# Side-chain substitutions in a nanobody directed at V-type ATP synthase subunit F

The site on V-type ATP synthase subunit F posed a problem of mixed chemistry. Its helices, strand and loops presented acidic and basic side chains close together, with small hydroxyl groups and little hydrophobic surface among them. Such groups are costly to strip of water, so a binder covering them must offer suitable partners in return.

Target sequence: MYRLGIITDSESATGFRLAGADVREAATPQEALEHLRSFVTLDYGLVAINEALLEGTGEERTRMLRDRDLPIIVPFPATQAVIESGEVYIARLVKEHIGFYVKLR

Starting nanobody (VHH) sequence: QVQLVESGGGLVQPGGRLRLSCAASGFTSSIDVMQWYRQSPGTERELVAAIDIRKGRTDYGDSVKGRFTISRDNAKTTVYLEMNSLKPEDTATYYCSAVSPGGIYWGRGTQVTVSS

Backbone model:
Amino acid sequence: MYRLGIITDSESATGFRLAGADVREAATPQEALEHLRSFVTLDYGLVAINEALLEGTGEERTRMLRDRDLPIIVPFPATQAVIESGEVYIARLVKEHIGFYVKLR
Amino acid sequence: QVQLVESGGGLVQPGGRLRLSCAASGFTSSIDVMQWYRQSPGTERELVAAIDIRKGRTDYGDSVKGRFTISRDNAKTTVYLEMNSLKPEDTATYYCSAVSPGGIYWGRGTQVTVSS
Repeated sequence: MYRLGIITDSESATGFRLAGADVREAATPQEALEHLRSFVTLDYGLVAINEALLEGTGEERTRMLRDRDLPIIVPFPATQAVIESGEVYIARLVKEHIGFYVKLR
Repeated sequence: QVQLVESGGGLVQPGGRLRLSCAASGFTSSIDVMQWYRQSPGTERELVAAIDIRKGRTDYGDSVKGRFTISRDNAKTTVYLEMNSLKPEDTATYYCSAVSPGGIYWGRGTQVTVSS
């Protein structure tokens, strides 16, 4: 069973939390990396990250995940909340990444 | 008020060992992960070890794997870092950190110095 985590800024976090997602707030790419590290330790399967928080993190993310198949990192645009609600995005994310098991809680 | 109190740092010779402790108190929400980071002057903070507090799963930084061990007490309020085969390169301030859905918390750090 795959768990879904979300890493985003404080302004976008509320919509995802209201949809019931496990949301961690980050103001900087460094904070986002710290949350990603913890989701790796917690054995999460899917992590959606606000793409603005990925700036400059590619080398460290590669190092963090080099011996692992999971989590799958799914960037989303900074304007996601303007385009669609967190509930709709989460439902689409689950549909697009349907393996056999995704756990939203 | 969440508090993380590190102890056990000090001066040790190369090849020696130390045990760091981090006592957590004042929690109002569940902690998911406790971890150790370290930082030397002029460098970025690096992960040393992390533990899933509930399940006991551990992760280690590449430079310490096989030499350091993270563990937790039965009450899950204290984590330990057993440091063996210490090298001058391990000299740093070691920070305890706790991660919860509400945020990331940091201790004040404890100094470990391995004389060359």

Residues were numbered sequentially along each chain, without an antibody numbering scheme. All structures were modeled, and every binding outcome was predicted from the modeled interface rather than measured. Each design was made from, and compared with, the current lead, initially the starting nanobody.

## 1. D32S and I53L

With D32S and I53L, predicted binding deteriorated sharply, and the starting nanobody was retained. Binder Asp32, in CDR1, had formed a salt bridge with target Arg24 and rested against Leu42, whereas binder Ile53, in CDR2, had no consistent contact. The variant could not be placed reliably on the target. Removing the charge was a plausible cause, although the substitutions were not separated.

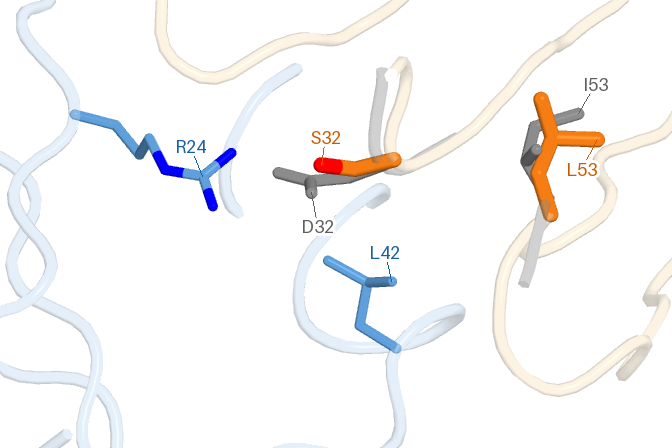
D32S and I53L overlaid on the earlier pose near target Arg24 and Leu42, with old side chains gray, new ones orange and target residues blue. In every panel, a dashed line is a polar contact in that particular model; the text follows the consensus of the predictions, so the two can differ.

## 2. D52S and R57Y

The computed outcome for D52S and R57Y, relative to the current lead, was a large loss. In CDR2, binder Asp52 had lain against target Leu42, and binder Arg57 had paired with target Asp43. No dependable binding geometry emerged. Serine offers less packing surface and tyrosine cannot form the salt bridge, so either could have contributed.

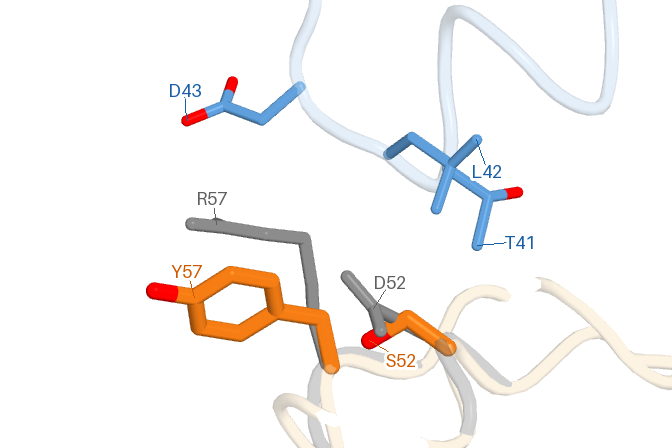
D52S and R57Y overlaid on the earlier pose near target Thr41, Leu42 and Asp43.

## 3. K55G, V99T and G102R

The K55G, V99T and G102R variant was predicted to bind more strongly and became the current lead. In CDR3, binder Thr99 preserved valine's packing against target Ser38 and added a hydrogen bond to it. K55G removed a CDR2 positive charge from beside target Arg3, while binder Arg102, like the glycine before it, made no consistent contact.

Binder Gln35 also gained a hydrogen bond to target Ser38, and binder Pro101 gained a backbone hydrogen bond to target Arg17 and packing against Arg24. Better polar pairing and reduced repulsion may both have helped.

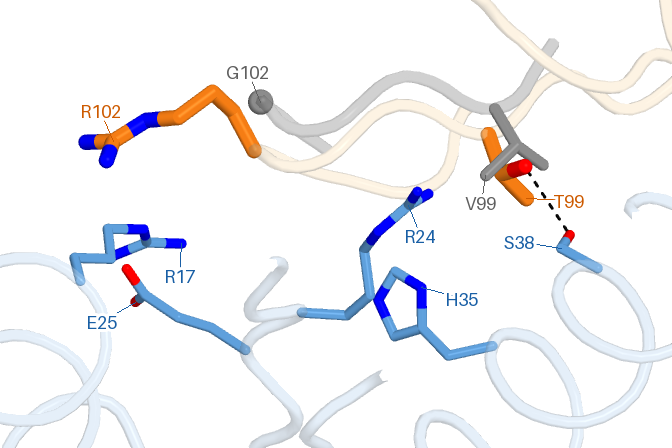
V99T and G102R with target Arg17, Arg24, Glu25, His35 and Ser38.

## 4. V33L and T99N

The effect of V33L and T99N was to reduce predicted binding greatly. In CDR1, binder Val33 had fitted against target Ser38, Thr41 and Leu42, and leucine lost the Leu42 contact. Binder Asn99 still hydrogen-bonded to target Ser38 but no longer packed against it, and binder Gln35 lost its bond to that serine. The helix may have been better served by short, branched side chains.

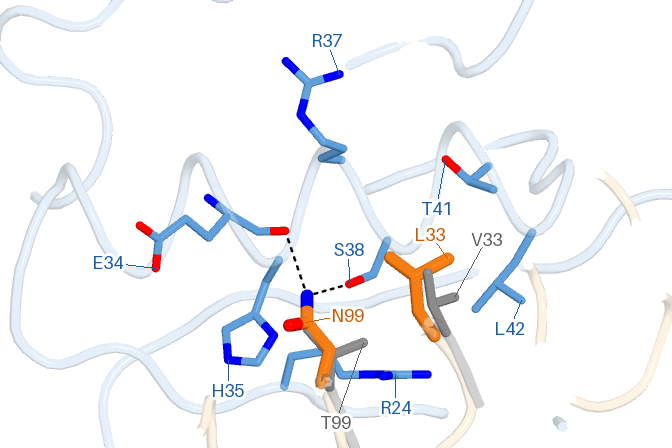
V33L and T99N with target residues including Ser38, Thr41 and Leu42.

## 5. T99V and S100N

As for T99V and S100N, the modeled nanobody bound more loosely than the current lead. Lacking the hydroxyl, binder Val99 only grazed target Ser38. Binder Asn100 gained a backbone hydrogen bond to target Arg24, which serine had merely brushed. Elsewhere, binder Gln35, Pro101 and Ile104 lost contacts with target Ser38, Arg24 and Glu31, respectively. The result was consistent with a useful role for the threonine hydroxyl, without isolating it.

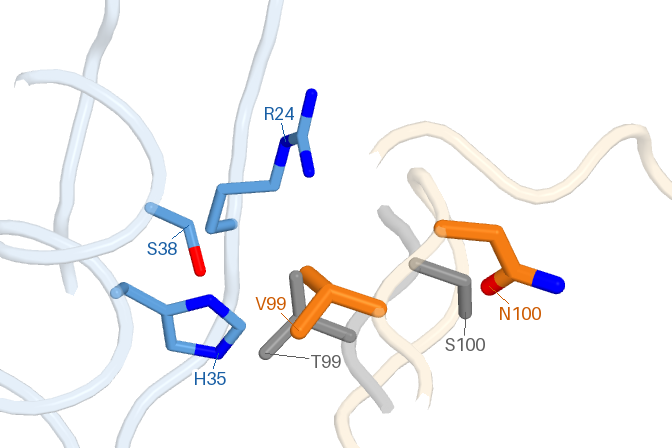
T99V and S100N with target Arg24, His35 and Ser38.

## 6. V33G and S100H

The V33G and S100H variant was expected to show much weaker binding than the current lead. Glycine removed the binder side chain that had covered target Ser38, Thr41 and Leu42, while histidine added bulk where binder Ser100 had skimmed target Arg24 and His35. The variant's placement was uncertain, leaving lost packing and crowding as possible explanations.

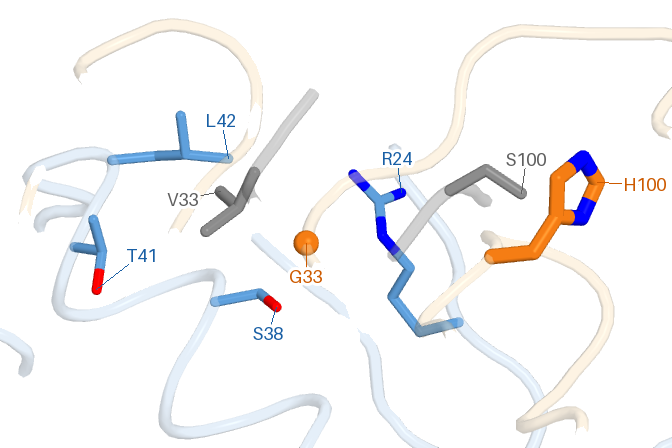
V33G and S100H with target Arg24, Ser38, Thr41 and Leu42.

## 7. V33I and D52N

With V33I and D52N, predicted binding fell far below that of the current lead. Binder Val33 and Asp52 had both contacted target Leu42, and no reliable complex was obtained after their replacement. Both substitutions were conservative, suggesting that this patch was sensitive to added bulk, lost charge or both.

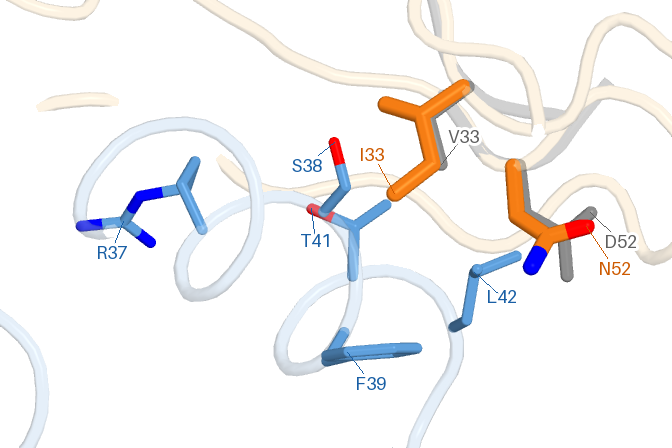
V33I and D52N overlaid on the earlier pose near target residues including Ser38, Thr41 and Leu42.

## 8. D59L, T99V and P101F

For D59L, T99V and P101F, the computed outcome was a large loss. Binder Asp59, in CDR2, had formed a salt bridge with target Arg68, binder Thr99 had bonded to target Ser38, and binder Pro101 had engaged target Arg17 and Arg24. The variant had no trustworthy placement, perhaps because hydrophobic replacements left polar target groups without partners.

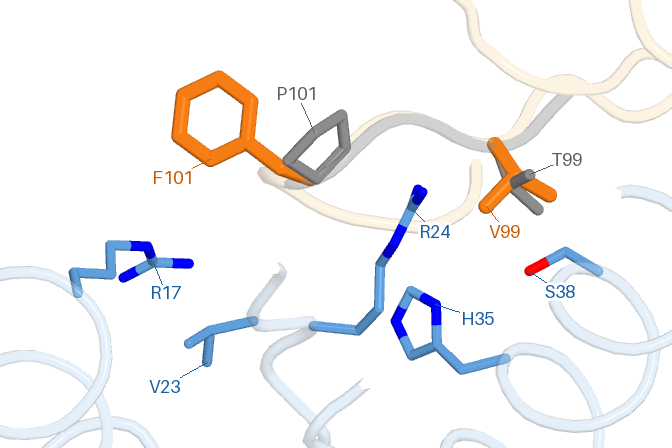
T99V and P101F with target Arg17, Val23, Arg24, His35 and Ser38.

## 9. P101E and I104T

The P101E and I104T variant was predicted to bind less strongly than the current lead. Binder Glu101 exchanged proline's contacts for salt bridges with target Arg17 and Arg105 and a main-chain hydrogen bond with Glu25. Binder Ile104, in CDR3, had spanned target Glu31, Glu34 and His35, whereas threonine engaged only Glu34, through packing and a hydrogen bond. Binder Gln35 also lost its bond to target Ser38. The new polar contacts apparently did not compensate for lost packing or loop rigidity.

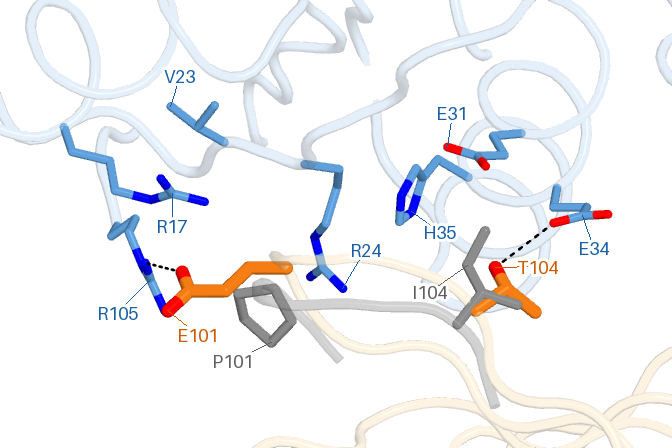
P101E and I104T with target residues including Arg17, Glu31, Glu34, His35 and Arg105.

## 10. S100Y and P101Q

Together, S100Y and P101Q reduced predicted binding. Binder Tyr100, like serine, made only glancing contact with target Arg24 and His35. Binder Gln101 formed a main-chain hydrogen bond with target Glu25 in place of proline's contacts with Arg17 and Arg24. Losing those contacts, or proline's restraint on the loop, may have been the cost.

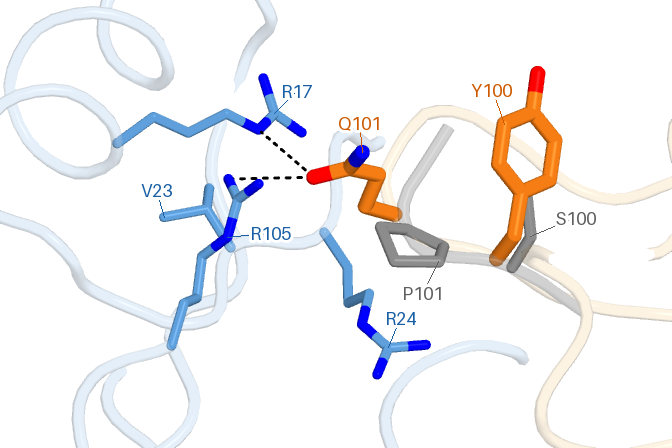
S100Y and P101Q with target Arg17, Val23, Arg24 and Arg105.

## 11. Q35A and S100E

In the case of Q35A and S100E, the modeled nanobody bound more tightly, and it became the current lead. Binder Ala35, in CDR1, gave up glutamine's hydrogen bond to target Ser38, and binder Glu100 remained only marginally in contact with target Arg24 and His35. These local contacts did not explain the gain.

Elsewhere, binder framework residue Tyr37 gained a hydrogen bond to target Glu34, and binder Pro101 gained a main-chain bond with target Glu25. The interface may have resettled, possibly aided by longer-range attraction between the new glutamate and target Arg24.

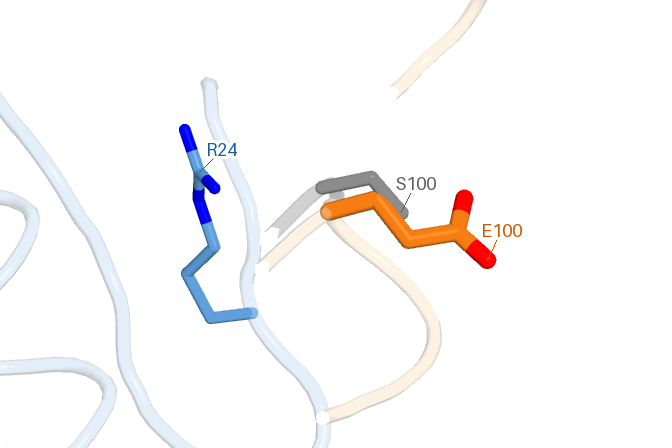
S100E with target Arg24.

## 12. D59G and G103V

The D59G and G103V variant was expected to bind far more weakly than the current lead. Binder Asp59 had formed salt bridges with target Arg37 and Arg68, while binder Gly103, in CDR3, had just brushed target His35. The variant's orientation was unresolved. Loss of the carboxylate was a likely factor, although valine could also have strained the loop.

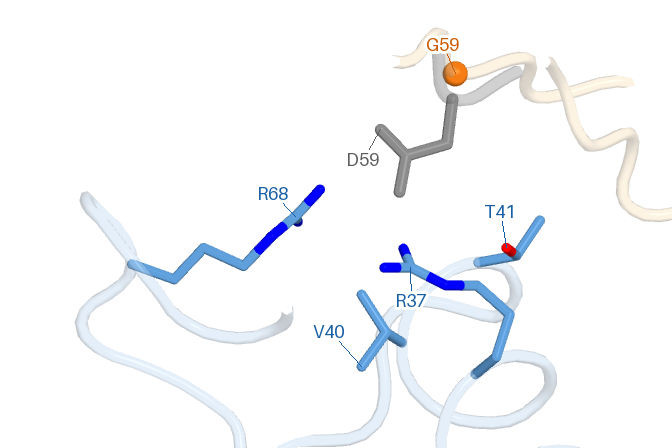
D59G overlaid on the earlier pose near target Arg37, Val40, Thr41 and Arg68.

## 13. V33L and G103Y

With V33L and G103Y, predicted binding deteriorated severely. Binder Leu33 again lost valine's contact with target Leu42, and binder Tyr103 found no lasting partner. Binder Ala50 separated from target Thr41, and binder Thr99 lost its hydrogen bond to target Ser38. New salt bridges from binder Arg45 and Asp62 to target Glu34 and Arg66, respectively, apparently could not offset a poorer fit along the helix.

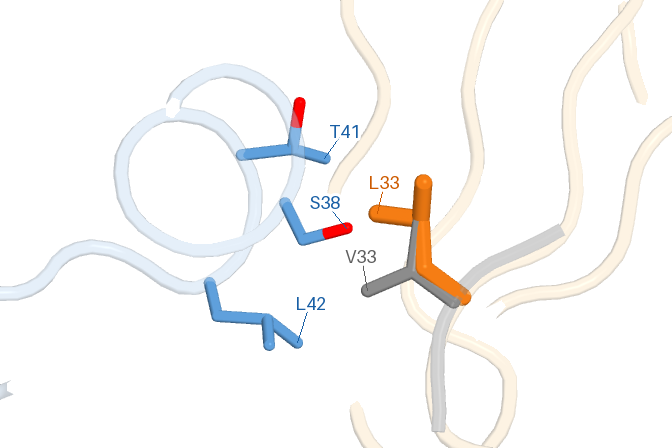
V33L with target Ser38, Thr41 and Leu42.

## 14. D52L and P101D

The computed outcome for D52L and P101D was a large loss against the current lead. Binder Asp52 had contacted target Leu42, and binder Pro101 had bonded to the backbone of target Glu25. Although leucine might seem suited to a hydrophobic neighbor, and aspartate to nearby arginines, no reliable complex emerged, so the cause remained unclear.

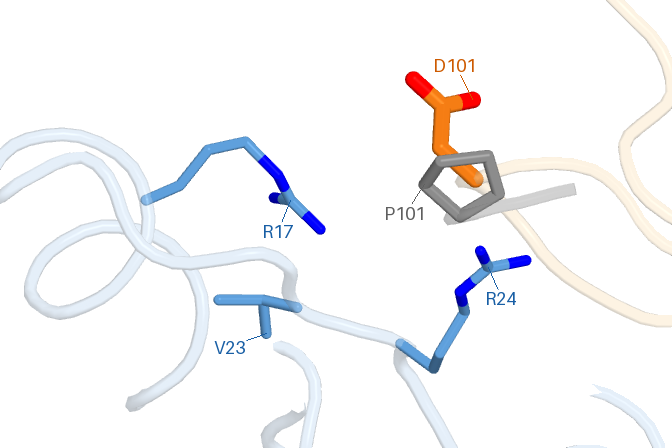
P101D overlaid on the earlier pose near target Arg17, Val23 and Arg24.

## 15. R57G and T99M

The R57G and T99M variant was predicted to bind much less strongly than the current lead. Despite lying near target Arg68, binder Arg57 had packed and paired with target Asp43 and hydrogen-bonded to the backbone of Val40 and Thr41. Glycine retained only a faint contact with target Thr41. Binder Met99 lay against target Ser38 without threonine's hydrogen bond. Both substitutions removed polar interactions, and both probably contributed.

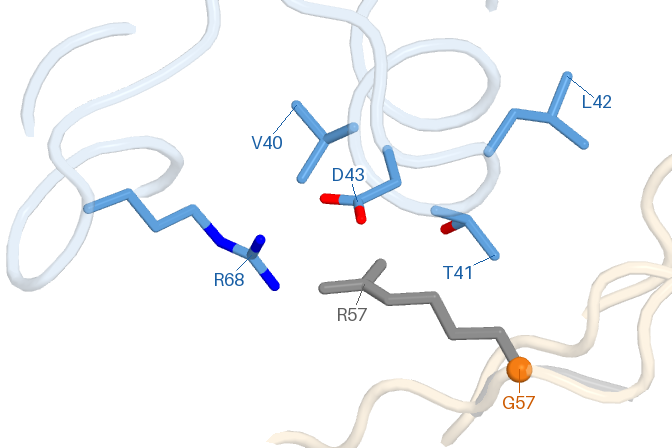
R57G with target Val40, Thr41, Leu42, Asp43 and Arg68.

## 16. D52E and P101N

The effect of D52E and P101N was a steep reduction in predicted binding. The variant could not be positioned with confidence, leaving the fate of the earlier contacts with target Leu42 and Glu25 unknown. Glutamate preserved the charge at binder position 52, so its extra length or the loss of proline may have been responsible.

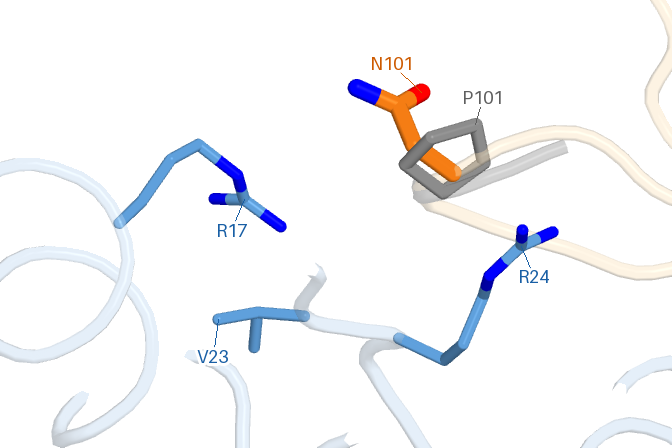
P101N overlaid on the earlier pose near target Arg17, Val23 and Arg24.

## 17. R102K and I104V

As for R102K and I104V, the modeled nanobody bound more tightly and became the current lead. Binder Lys102 rested against target Glu25, giving up arginine's salt bridge to it and its packing against target Arg17, whose like charge remained close. Binder Val104 preserved isoleucine's contacts with target Glu31, Glu34 and His35. Binder framework residue Glu44 gained a salt bridge with target Arg63, which may have helped, but contacts at the substituted positions offered no clear explanation.

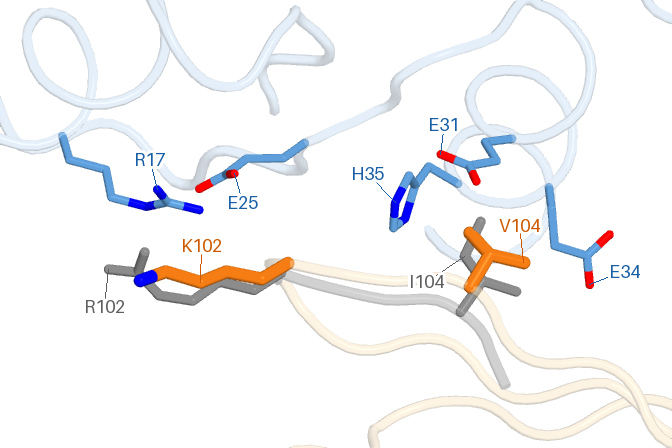
R102K and I104V with target Arg17, Glu25, Glu31, Glu34 and His35.

## 18. P101I and K102H

The P101I and K102H variant was expected to show far weaker binding than the current lead. Binder Ile101 traded proline's main-chain bond with target Glu25 for packing and a backbone hydrogen bond with Arg17. Binder His102 scarcely reached either residue. Binder Ala50 and Ser97 also lost contacts with target Thr41 and Glu34, respectively, suggesting a disturbance beyond the loop tip.

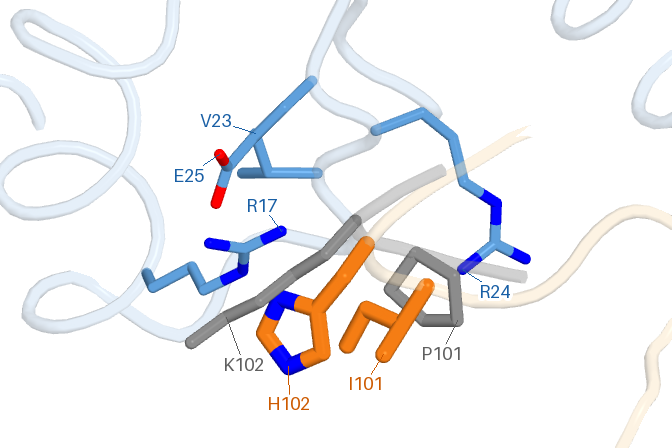
P101I and K102H with target Arg17, Val23, Arg24 and Glu25.

## The final design and the preferences of the site

Design 17 was the best overall, with predicted binding far better than that of the starting nanobody. It carried Q35A, K55G, V99T, S100E, G102K and I104V, accumulated through designs 3, 11 and 17, and its interface was modeled with confidence.

Final sequence: QVQLVESGGGLVQPGGRLRLSCAASGFTSSIDVMAWYRQSPGTERELVAAIDIRGGRTDYGDSVKGRFTISRDNAKTTVYLEMNSLKPEDTATYYCSATEPKGVYWGRGTQVTVSS

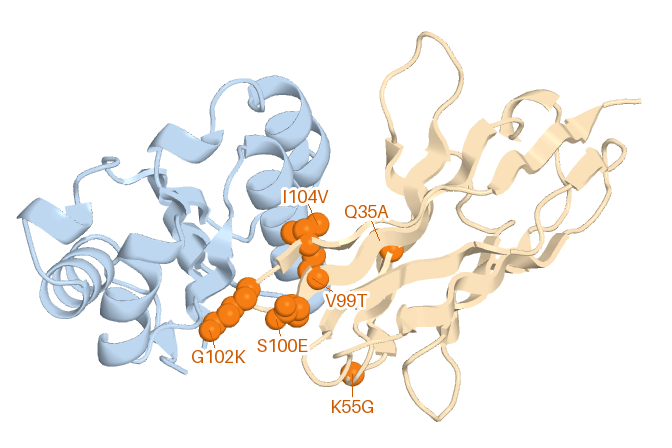
The final complex, with the target pale blue, the binder pale orange and side chains that differ from the start as orange spheres.

Because substitutions were always combined, preferences at individual positions remained inferences. Along the target helix, the predictions favored compact binder side chains: valine at 33 against target Ser38, Thr41 and Leu42, threonine at 99 bonding to target Ser38 and Arg24, and a branched aliphatic residue at 104 across target Glu31, Glu34 and His35. Binder Tyr37, Leu47, Ala50, Ser97 and Trp106 supported this face but were never varied.

Around that center, the predictions favored complementary charges, with binder Asp32 facing target Arg24, binder Arg57 facing target Asp43, and binder Asp59 facing target Arg37 and Arg68. They also favored keeping binder Asp52 beside target Leu42 and binder Pro101 against the backbone of target Glu25. They disfavored designs that resized binder residue 33, replaced Asp52 or Pro101, enlarged Gly103, exchanged Thr99 or removed those charge pairs, even when new salt bridges appeared elsewhere.